A tyrosine sits on a loop between the two parts of this binding site, with a row of strands on one side and short, largely nonpolar helices on the other. It belongs to the target, a Nostoc protein annotated as Tetratricopeptide, and the sequence here may be just one domain. Every structure and outcome below comes from a computer prediction, with nothing measured at the bench.

The target: MFLQGHEDWVNSVAFSPDGQRIVSGSNDKTVRLWDVNGQPIGQPFVGHEDWVRSVAFSPDSQRIVSGSDDETIRIWDATTGDCLRVISYKFCAGLNITGVTGLTSAQRIALKLMGAIDNS

The starting design, a 92-residue minibinder: SSLLEGFDAFYAPVASVRAQLEDPAELRVFAPRAKRAFTRLAELIPDRELGREAKRIVREVFEESPGLSPEEKLEEVRRRMRRLFRAADEEQ

In silico complex, binder last:
Amino acid sequence: MFLQGHEDWVNSVAFSPDGQRIVSGSNDKTVRLWDVNGQPIGQPFVGHEDWVRSVAFSPDSQRIVSGSDDETIRIWDATTGDCLRVISYKFCAGLNITGVTGLTSAQRIALKLMGAIDNS
Amino acid sequence: SSLLEGFDAFYAPVASVRAQLEDPAELRVFAPRAKRAFTRLAELIPDRELGREAKRIVREVFEESPGLSPEEKLEEVRRRMRRLFRAADEEQ
């Protein structure tokens, strides 16, 4: 079985639990669906801003979950391709804590991991 | 303040994301993201020995414990990191 249509490396593939479909995630930033013969179903799922590293179907085969280097998890409707949820852990993007006092070293580390800028 | 308090502050956003996940597929997709966050934490620890021990915990829990579910891995890494940082605090 081969999955042709992604424009870059495929990082993750999974069968739906009902055995009828295959989902893939790629460095081309898309999630794609395929039938079991490897033929594409619908249009690519677009929304991730970086490589899609992992994909899976929900247990009822009706939703798709994807994880990306853009630091989000997205939940998609497997029939329509609509993005239903975006779960992000980059809560401090744009926050600048350079020179801010009253933060412990560990608090600074945690904020930087969540996207804060610290040029100390 | 303490290293343990700092770790708990780091972990709070991870726990917040975990709380939003509703099924096993979401947990399987989140686990590699959580591993990356703990790896970055370990890399930012200034003490080299403590950093090496934190990295070892991440490797052992996420790469060398295939019998643990994604949720169990998150609980185990939290537990072991808290033990590590508590011990480090006591040496200060």

The binder's first two helices lie across the site, both touching that tyrosine, Y89. Each step mutates the best design so far and is compared with it. All mutations are in the binder.

## Step 1: Position 10

What does F10->I do in the first helix? Computed binding goes down sharply. F10 rests against the target's A110 and L113, and with isoleucine there is no reliable binding pose. A shorter, branched side chain probably cannot replace the ring's broad surface.

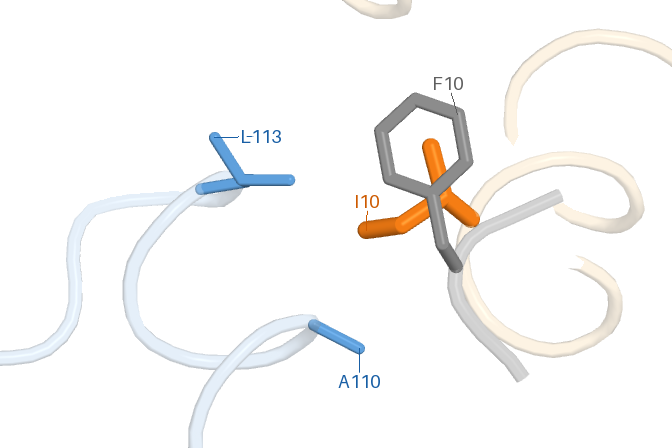
F10->I near the target's A110 and L113, with the old side chain gray, the new one orange and target residues blue. Only one of the repeated predictions is pictured each time, with dashes for its possible hydrogen bonds; a bond that most other predictions lack is treated as absent in the text.

## Step 2: Positions 23 and 30

How do D23->L and F30->Y fare together? They score far below the starting design. D23, in a loop, touches the target's P59, while F30, in the second helix, meets its I73. The variant has no dependable pose, and either the lost charge or the added hydroxyl could be responsible.

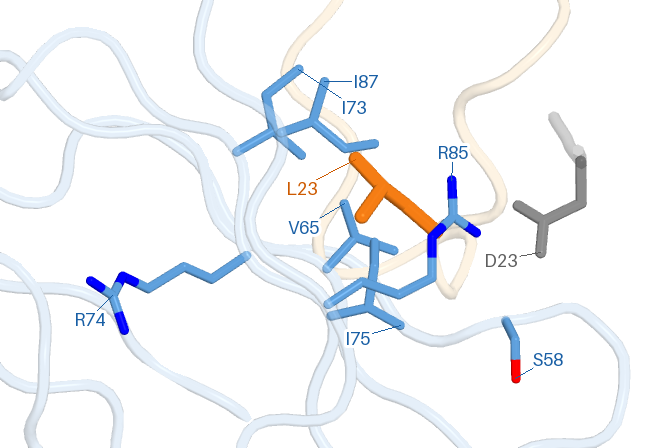
D23->L, with the variant laid onto the earlier pose, near the target's S58, V65 and R85.

## Step 3: Positions 33 and 44

What about R33->M with L44->A, both in the second helix? Computed binding goes up, making this the best design so far. R33 forms a salt bridge with the target's D69, hydrogen-bonds to the S68 backbone and touches Y89. Methionine instead lies along G67, E71, T72 and I73. A44 keeps leucine's contact with the target's L113 but gives up I109. Flexible, nonpolar packing may suit these strands, though either mutation could supply the gain.

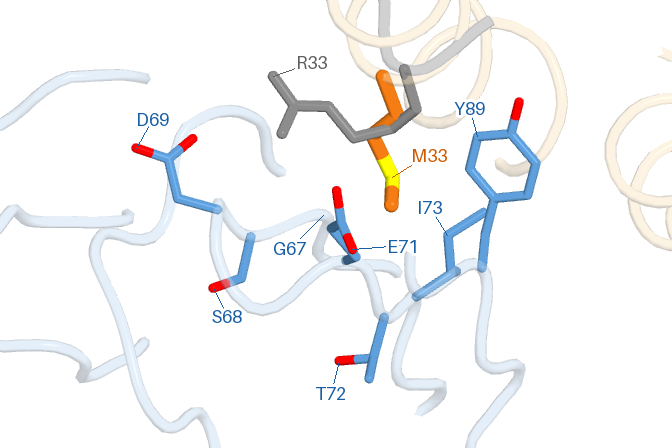
R33->M among the target's G67, D69, I73 and Y89.

## Step 4: Position 5

Does E5->Q matter? It is predicted to be neutral and is not kept. E5, in the first helix, has no consistent partner, and glutamine only grazes the target's Q107. Binder residues L41 and A44 lose contact with L113, at no evident cost.

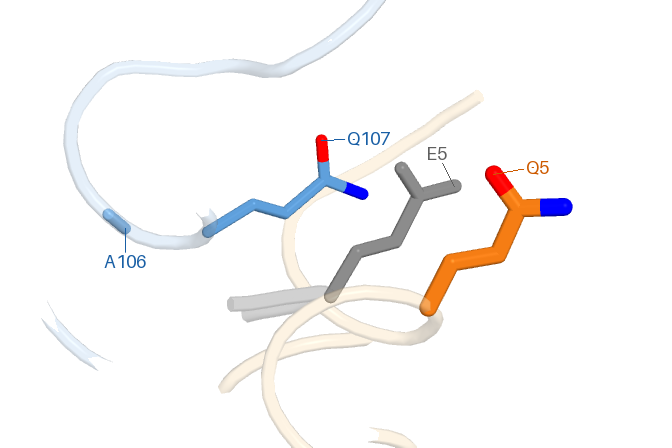
E5->Q beside the target's A106 and Q107.

## Step 5: Position 25

What comes of A25->Q in the second helix? It is predicted to be harmful. Alanine brushes the target's A56, F57, S58 and V65. Glutamine brushes the same patch apart from S58, and the binder's A44 leaves L113. The amide may bring a polar group near nonpolar surface without a partner.

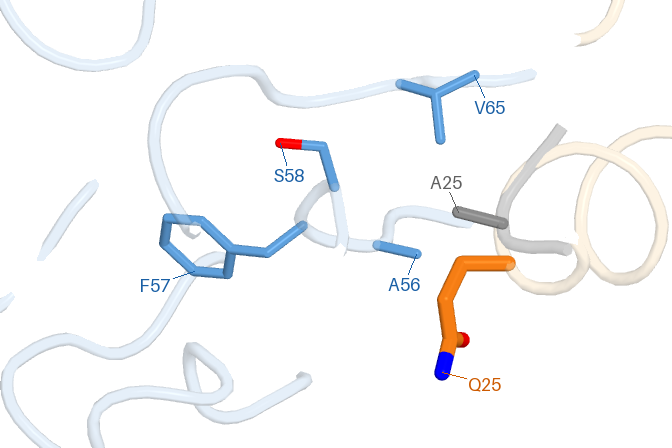
A25->Q near the target's A56, F57, S58 and V65.

## Step 6: Positions 6 and 26

How does the design take G6->F with E26->V? Computed binding drops steeply, and no trustworthy pose remains. G6 skims the target's A106 and A110, where a ring might not fit. E26 lies against its V65 and I75, which valine may be too short to reach. The effects cannot be separated.

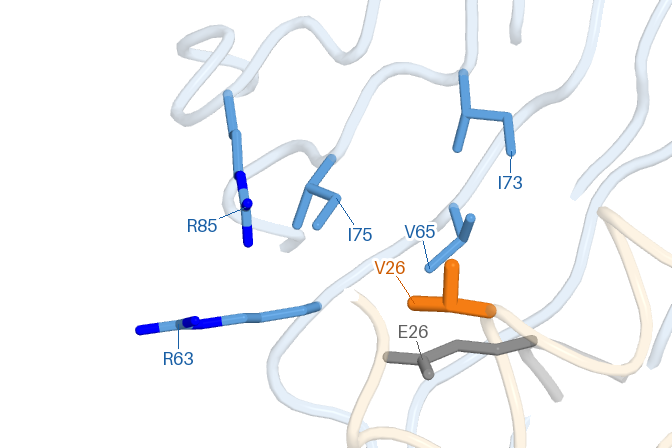
E26->V near the target's V65, I75 and R85.

## Step 7: Positions 2 and 26

And S2->Q with E26->I? This pair is predicted to be strongly deleterious, leaving the pose uncertain. S2 has no regular target contact, so suspicion falls on E26. Like valine, isoleucine branches near the backbone, which helices tend to dislike, and removes a negative charge near the target's R85.

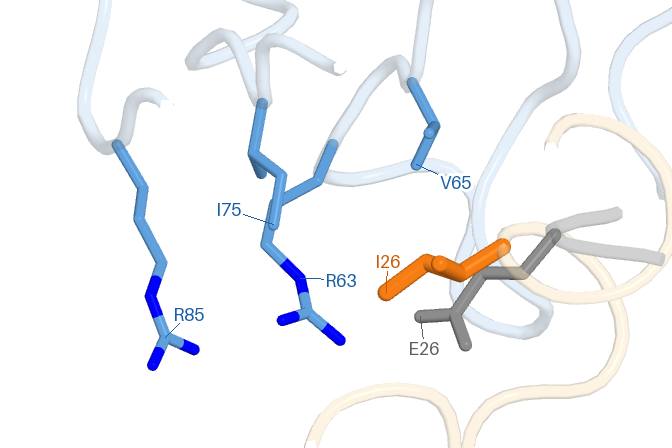
E26->I near the target's R63, V65, I75 and R85.

## Step 8: Position 25

What does A25->Y bring? It scores about level with the best design so far, so alanine stays. Tyrosine turns light touches into firm packing on the target's F57, S58, P59 and V65, while binder residues R28 and R36 reach A56 and R53. There is evidently room for a ring, but extra contact earns no predicted gain.

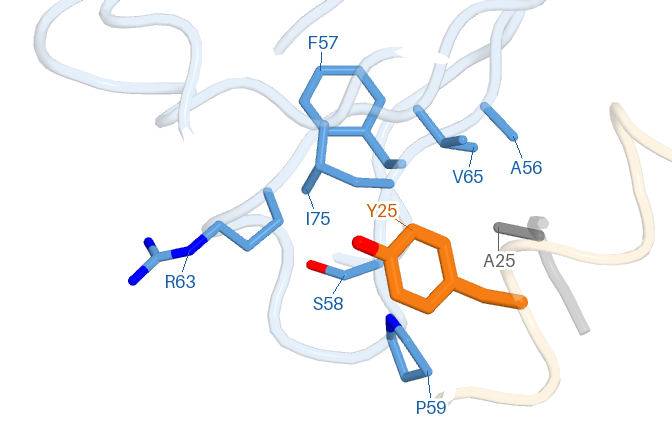
A25->Y against the target's F57, S58, P59 and V65.

## Step 9: Positions 7 and 36

What happens with F7->W and R36->N? The pair is predicted to be harmless, and is left behind. Neither ring at position 7 holds a target contact. Asparagine gives up R36's salt bridge to the target's D69, and the binder's A44 loses L113. The bridge seems dispensable here, unless tryptophan compensates.

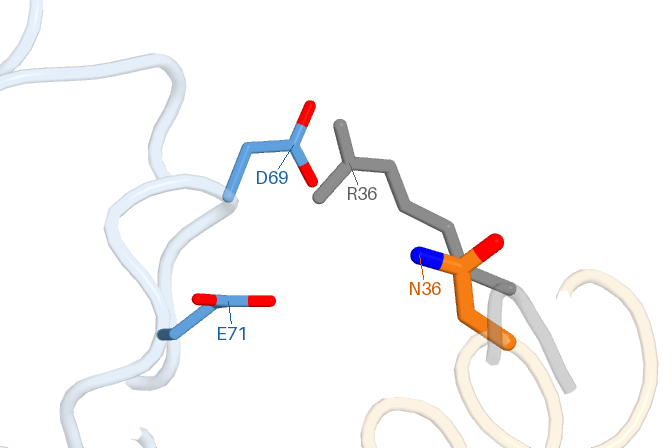
R36->N near the target's D69 and E71.

## Step 10: Position 32

How does P32->E fare in the second helix? It is predicted to be beneficial and is carried forward. Proline hardly reaches the target's S54, whereas glutamate settles against it. The binder's V14 gains F91, P24 gains P59, and M33 trades I73 for R53. Removing proline restores a backbone hydrogen-bond donor, so a better-formed helix may matter as much as the new side chain.

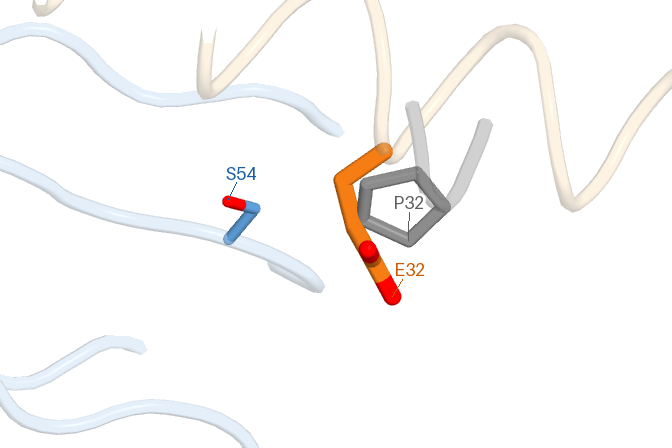
P32->E beside the target's S54.

## Step 11: Positions 30 and 33

What follows from F30->Y with M33->R? Computed binding falls a long way, with no convincing pose. F30 had covered the target's I73 and Y89, and M33 its R53, G67, S68 and Y89. The starting design accommodates arginine at 33, whereas both variants with Y30 lose their pose. That suggests, without proving, that a hydroxyl is unwelcome there.

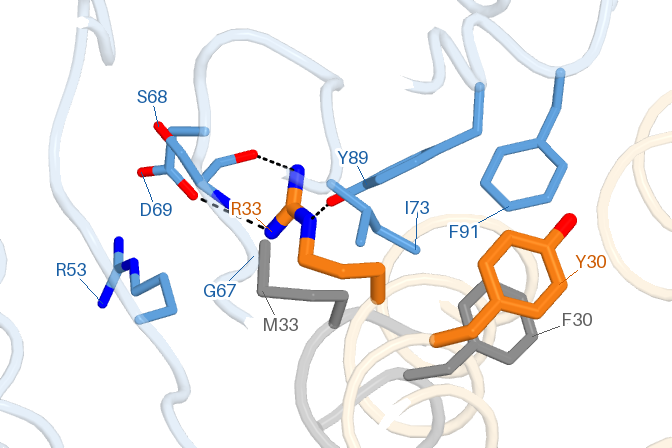
M33->R and F30->Y near the target's R53, D69, I73 and Y89.

## Step 12: Positions 33 and 36

Where do M33->H and R36->I lead? They score far below the best design so far, and the pose becomes unreliable. Histidine may be too rigid and polar to follow methionine across the target's G67 and S68. Isoleucine cannot reproduce R36's bridge to D69, though it removes a positive charge close to R53. Either could be at fault.

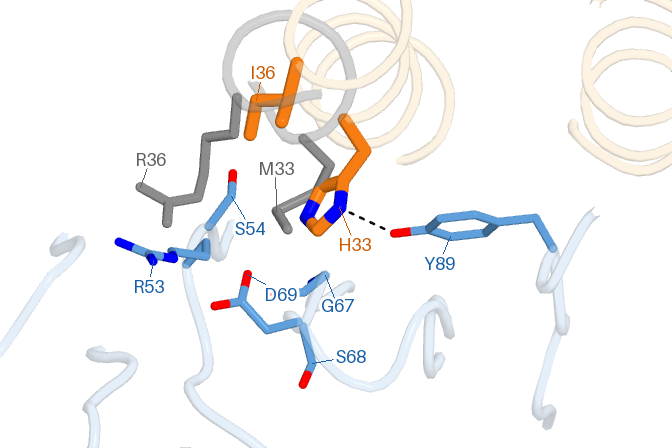
M33->H and R36->I near the target's R53, G67, S68 and D69.

## Step 13: Position 13

What is the effect of P13->Q in the first helix? It is predicted to be neutral, and proline stays. P13 has no stable contact in this design, while glutamine reaches the target's F91 without apparent benefit. Removing a helical proline does not automatically help.

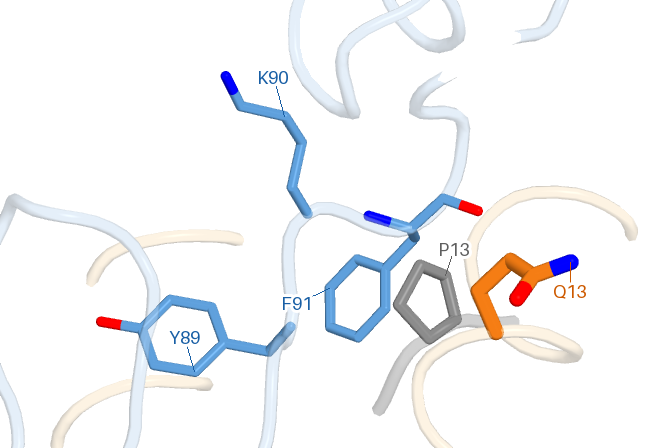
P13->Q near the target's Y89, K90 and F91.

## Step 14: Position 7

Does F7->L make a difference? Computed binding goes down. Neither side chain steadily touches the target, yet the binder's Q20 loses I87, F30 loses Y89, and E26 loses a salt bridge to R85. Since tryptophan was tolerated in step 9, a large ring here may help hold the binder's helices in place.

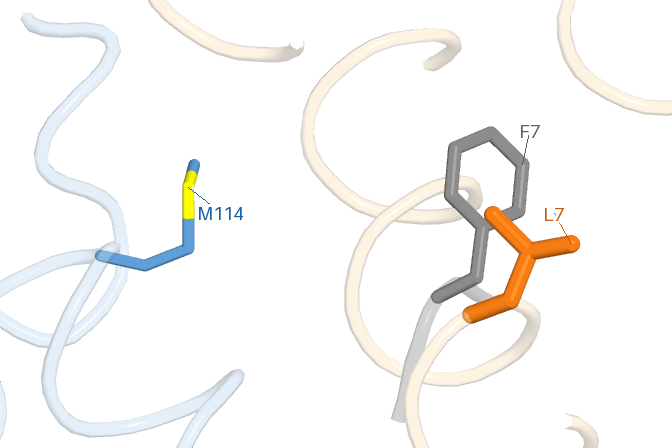
F7->L near the target's M114.

## Step 15: Position 36

What does reversing a charge with R36->E do? It is predicted to be deleterious. Arginine lies against the target's R53 and pairs with D69, while glutamate engages neither. The binder's P13 gains M114, but V14, Q20 and E26 lose their links to F91, I87 and R85. Given the tolerance of asparagine in step 9, repulsion from D69 is a likelier cause than the missing bridge alone.

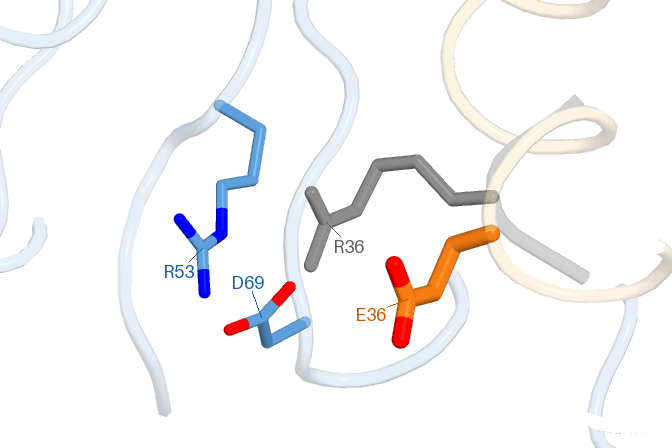
R36->E near the target's R53 and D69.

## Step 16: Position 29

How does V29->H fare in the second helix? It is predicted to be very harmful, with no credible pose. Valine nestles against the target's V55, V65 and S66, a strand surface that probably leaves little room for a larger, polar ring.

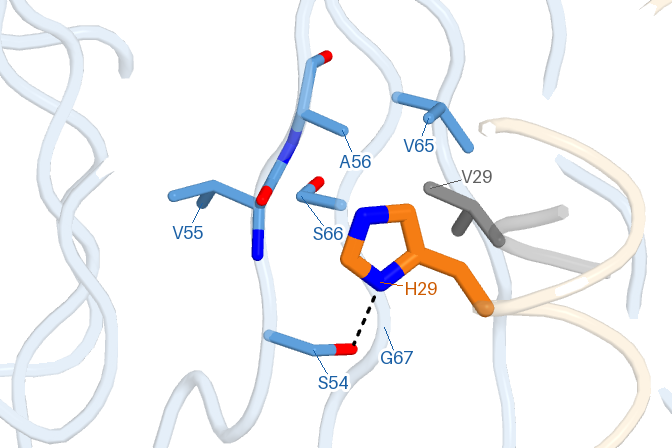
V29->H among the target's V55, A56, V65 and S66.

## Step 17: Position 3

What does L3->Y do at the start of the first helix? It is predicted to be helpful and becomes the best design so far. Leucine has no lasting contact, but tyrosine reaches the target's L113. The binder's E5, F7 and A9 also gain A110, M114 and L111. This closer fit to the target's helix seems to outweigh the loss of F10's contact with M114, V14's with F91 and E26's bridge to R85.

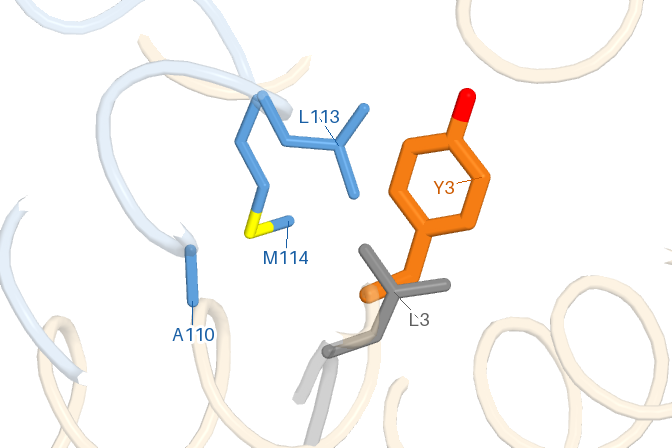
L3->Y beside the target's A110, L113 and M114.

## Step 18: Position 41

What about L41->F in the second helix? It scores below the best design so far. Leucine sits against the target's L95 and M114, whereas phenylalanine meets A110 and L113 and the pose shifts. The binder's R40 gains a salt bridge to E71, but Y3 and E5 lose their hold on the target's helix. The bulkier ring may be displacing them.

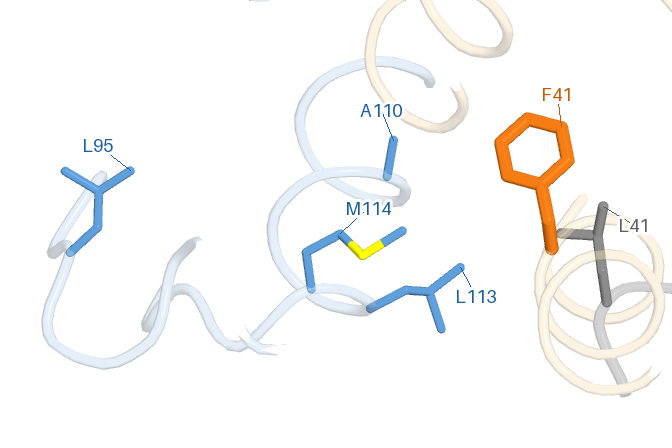
L41->F among the target's L95, A110, L113 and M114.

## Step 19: Position 13

How does P13->L turn out? Computed binding goes down heavily. Proline now touches the target's F91 and C92, and leucine keeps only F91. The binder's Y3, E5 and V17 lose L113, A106 and I87. Glutamine was tolerated before Y3 arrived, so either leucine's branched shape or the changed seating of the helix may explain the difference.

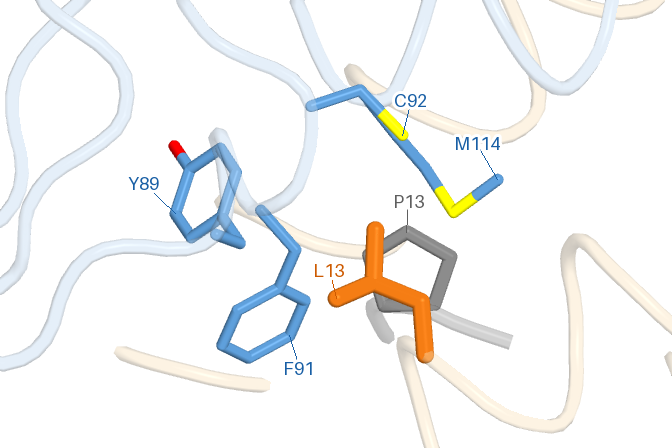
P13->L near the target's Y89, F91, C92 and M114.

## What this target wants

The best design overall comes from step 17 and carries L3->Y, P32->E, R33->M and L44->A. It scores far above the start, with a confidently predicted interface.

Its sequence: SSYLEGFDAFYAPVASVRAQLEDPAELRVFAEMAKRAFTRLAEAIPDRELGREAKRIVREVFEESPGLSPEEKLEEVRRRMRRLFRAADEEQ

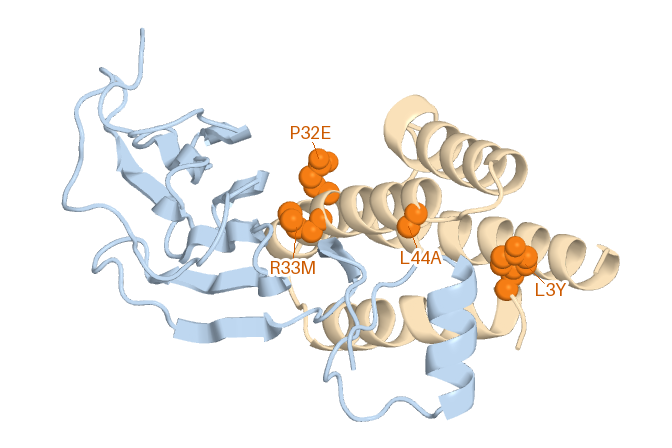
The final complex, with the target pale blue, the binder pale orange and side chains that differ from the start as orange spheres.

Along the target's helices, the predictions favor aromatic binder residues: Y3 on L113, F7 on M114, and F10 on C92 and L95. Beside them, position 41 does better as leucine than phenylalanine, and proline at 13 fits against F91 and C92.

Across the strands, they favor compact V29 on the target's V55 and V65, and glutamate over proline at 32, next to S54. They also support F30 on I73 and Y89, flexible M33 over G67 and S68, and E26 on V65 and I75, although those positions were only changed in pairs.

The predictions argue against swapping the rings at 7 and 10 for smaller aliphatic side chains, and against leucine at 13, glutamine at 25, histidine at 29 or a negative charge at 36 facing the target's D69. Overall, well-fitted nonpolar packing appears to count for more than any one salt bridge.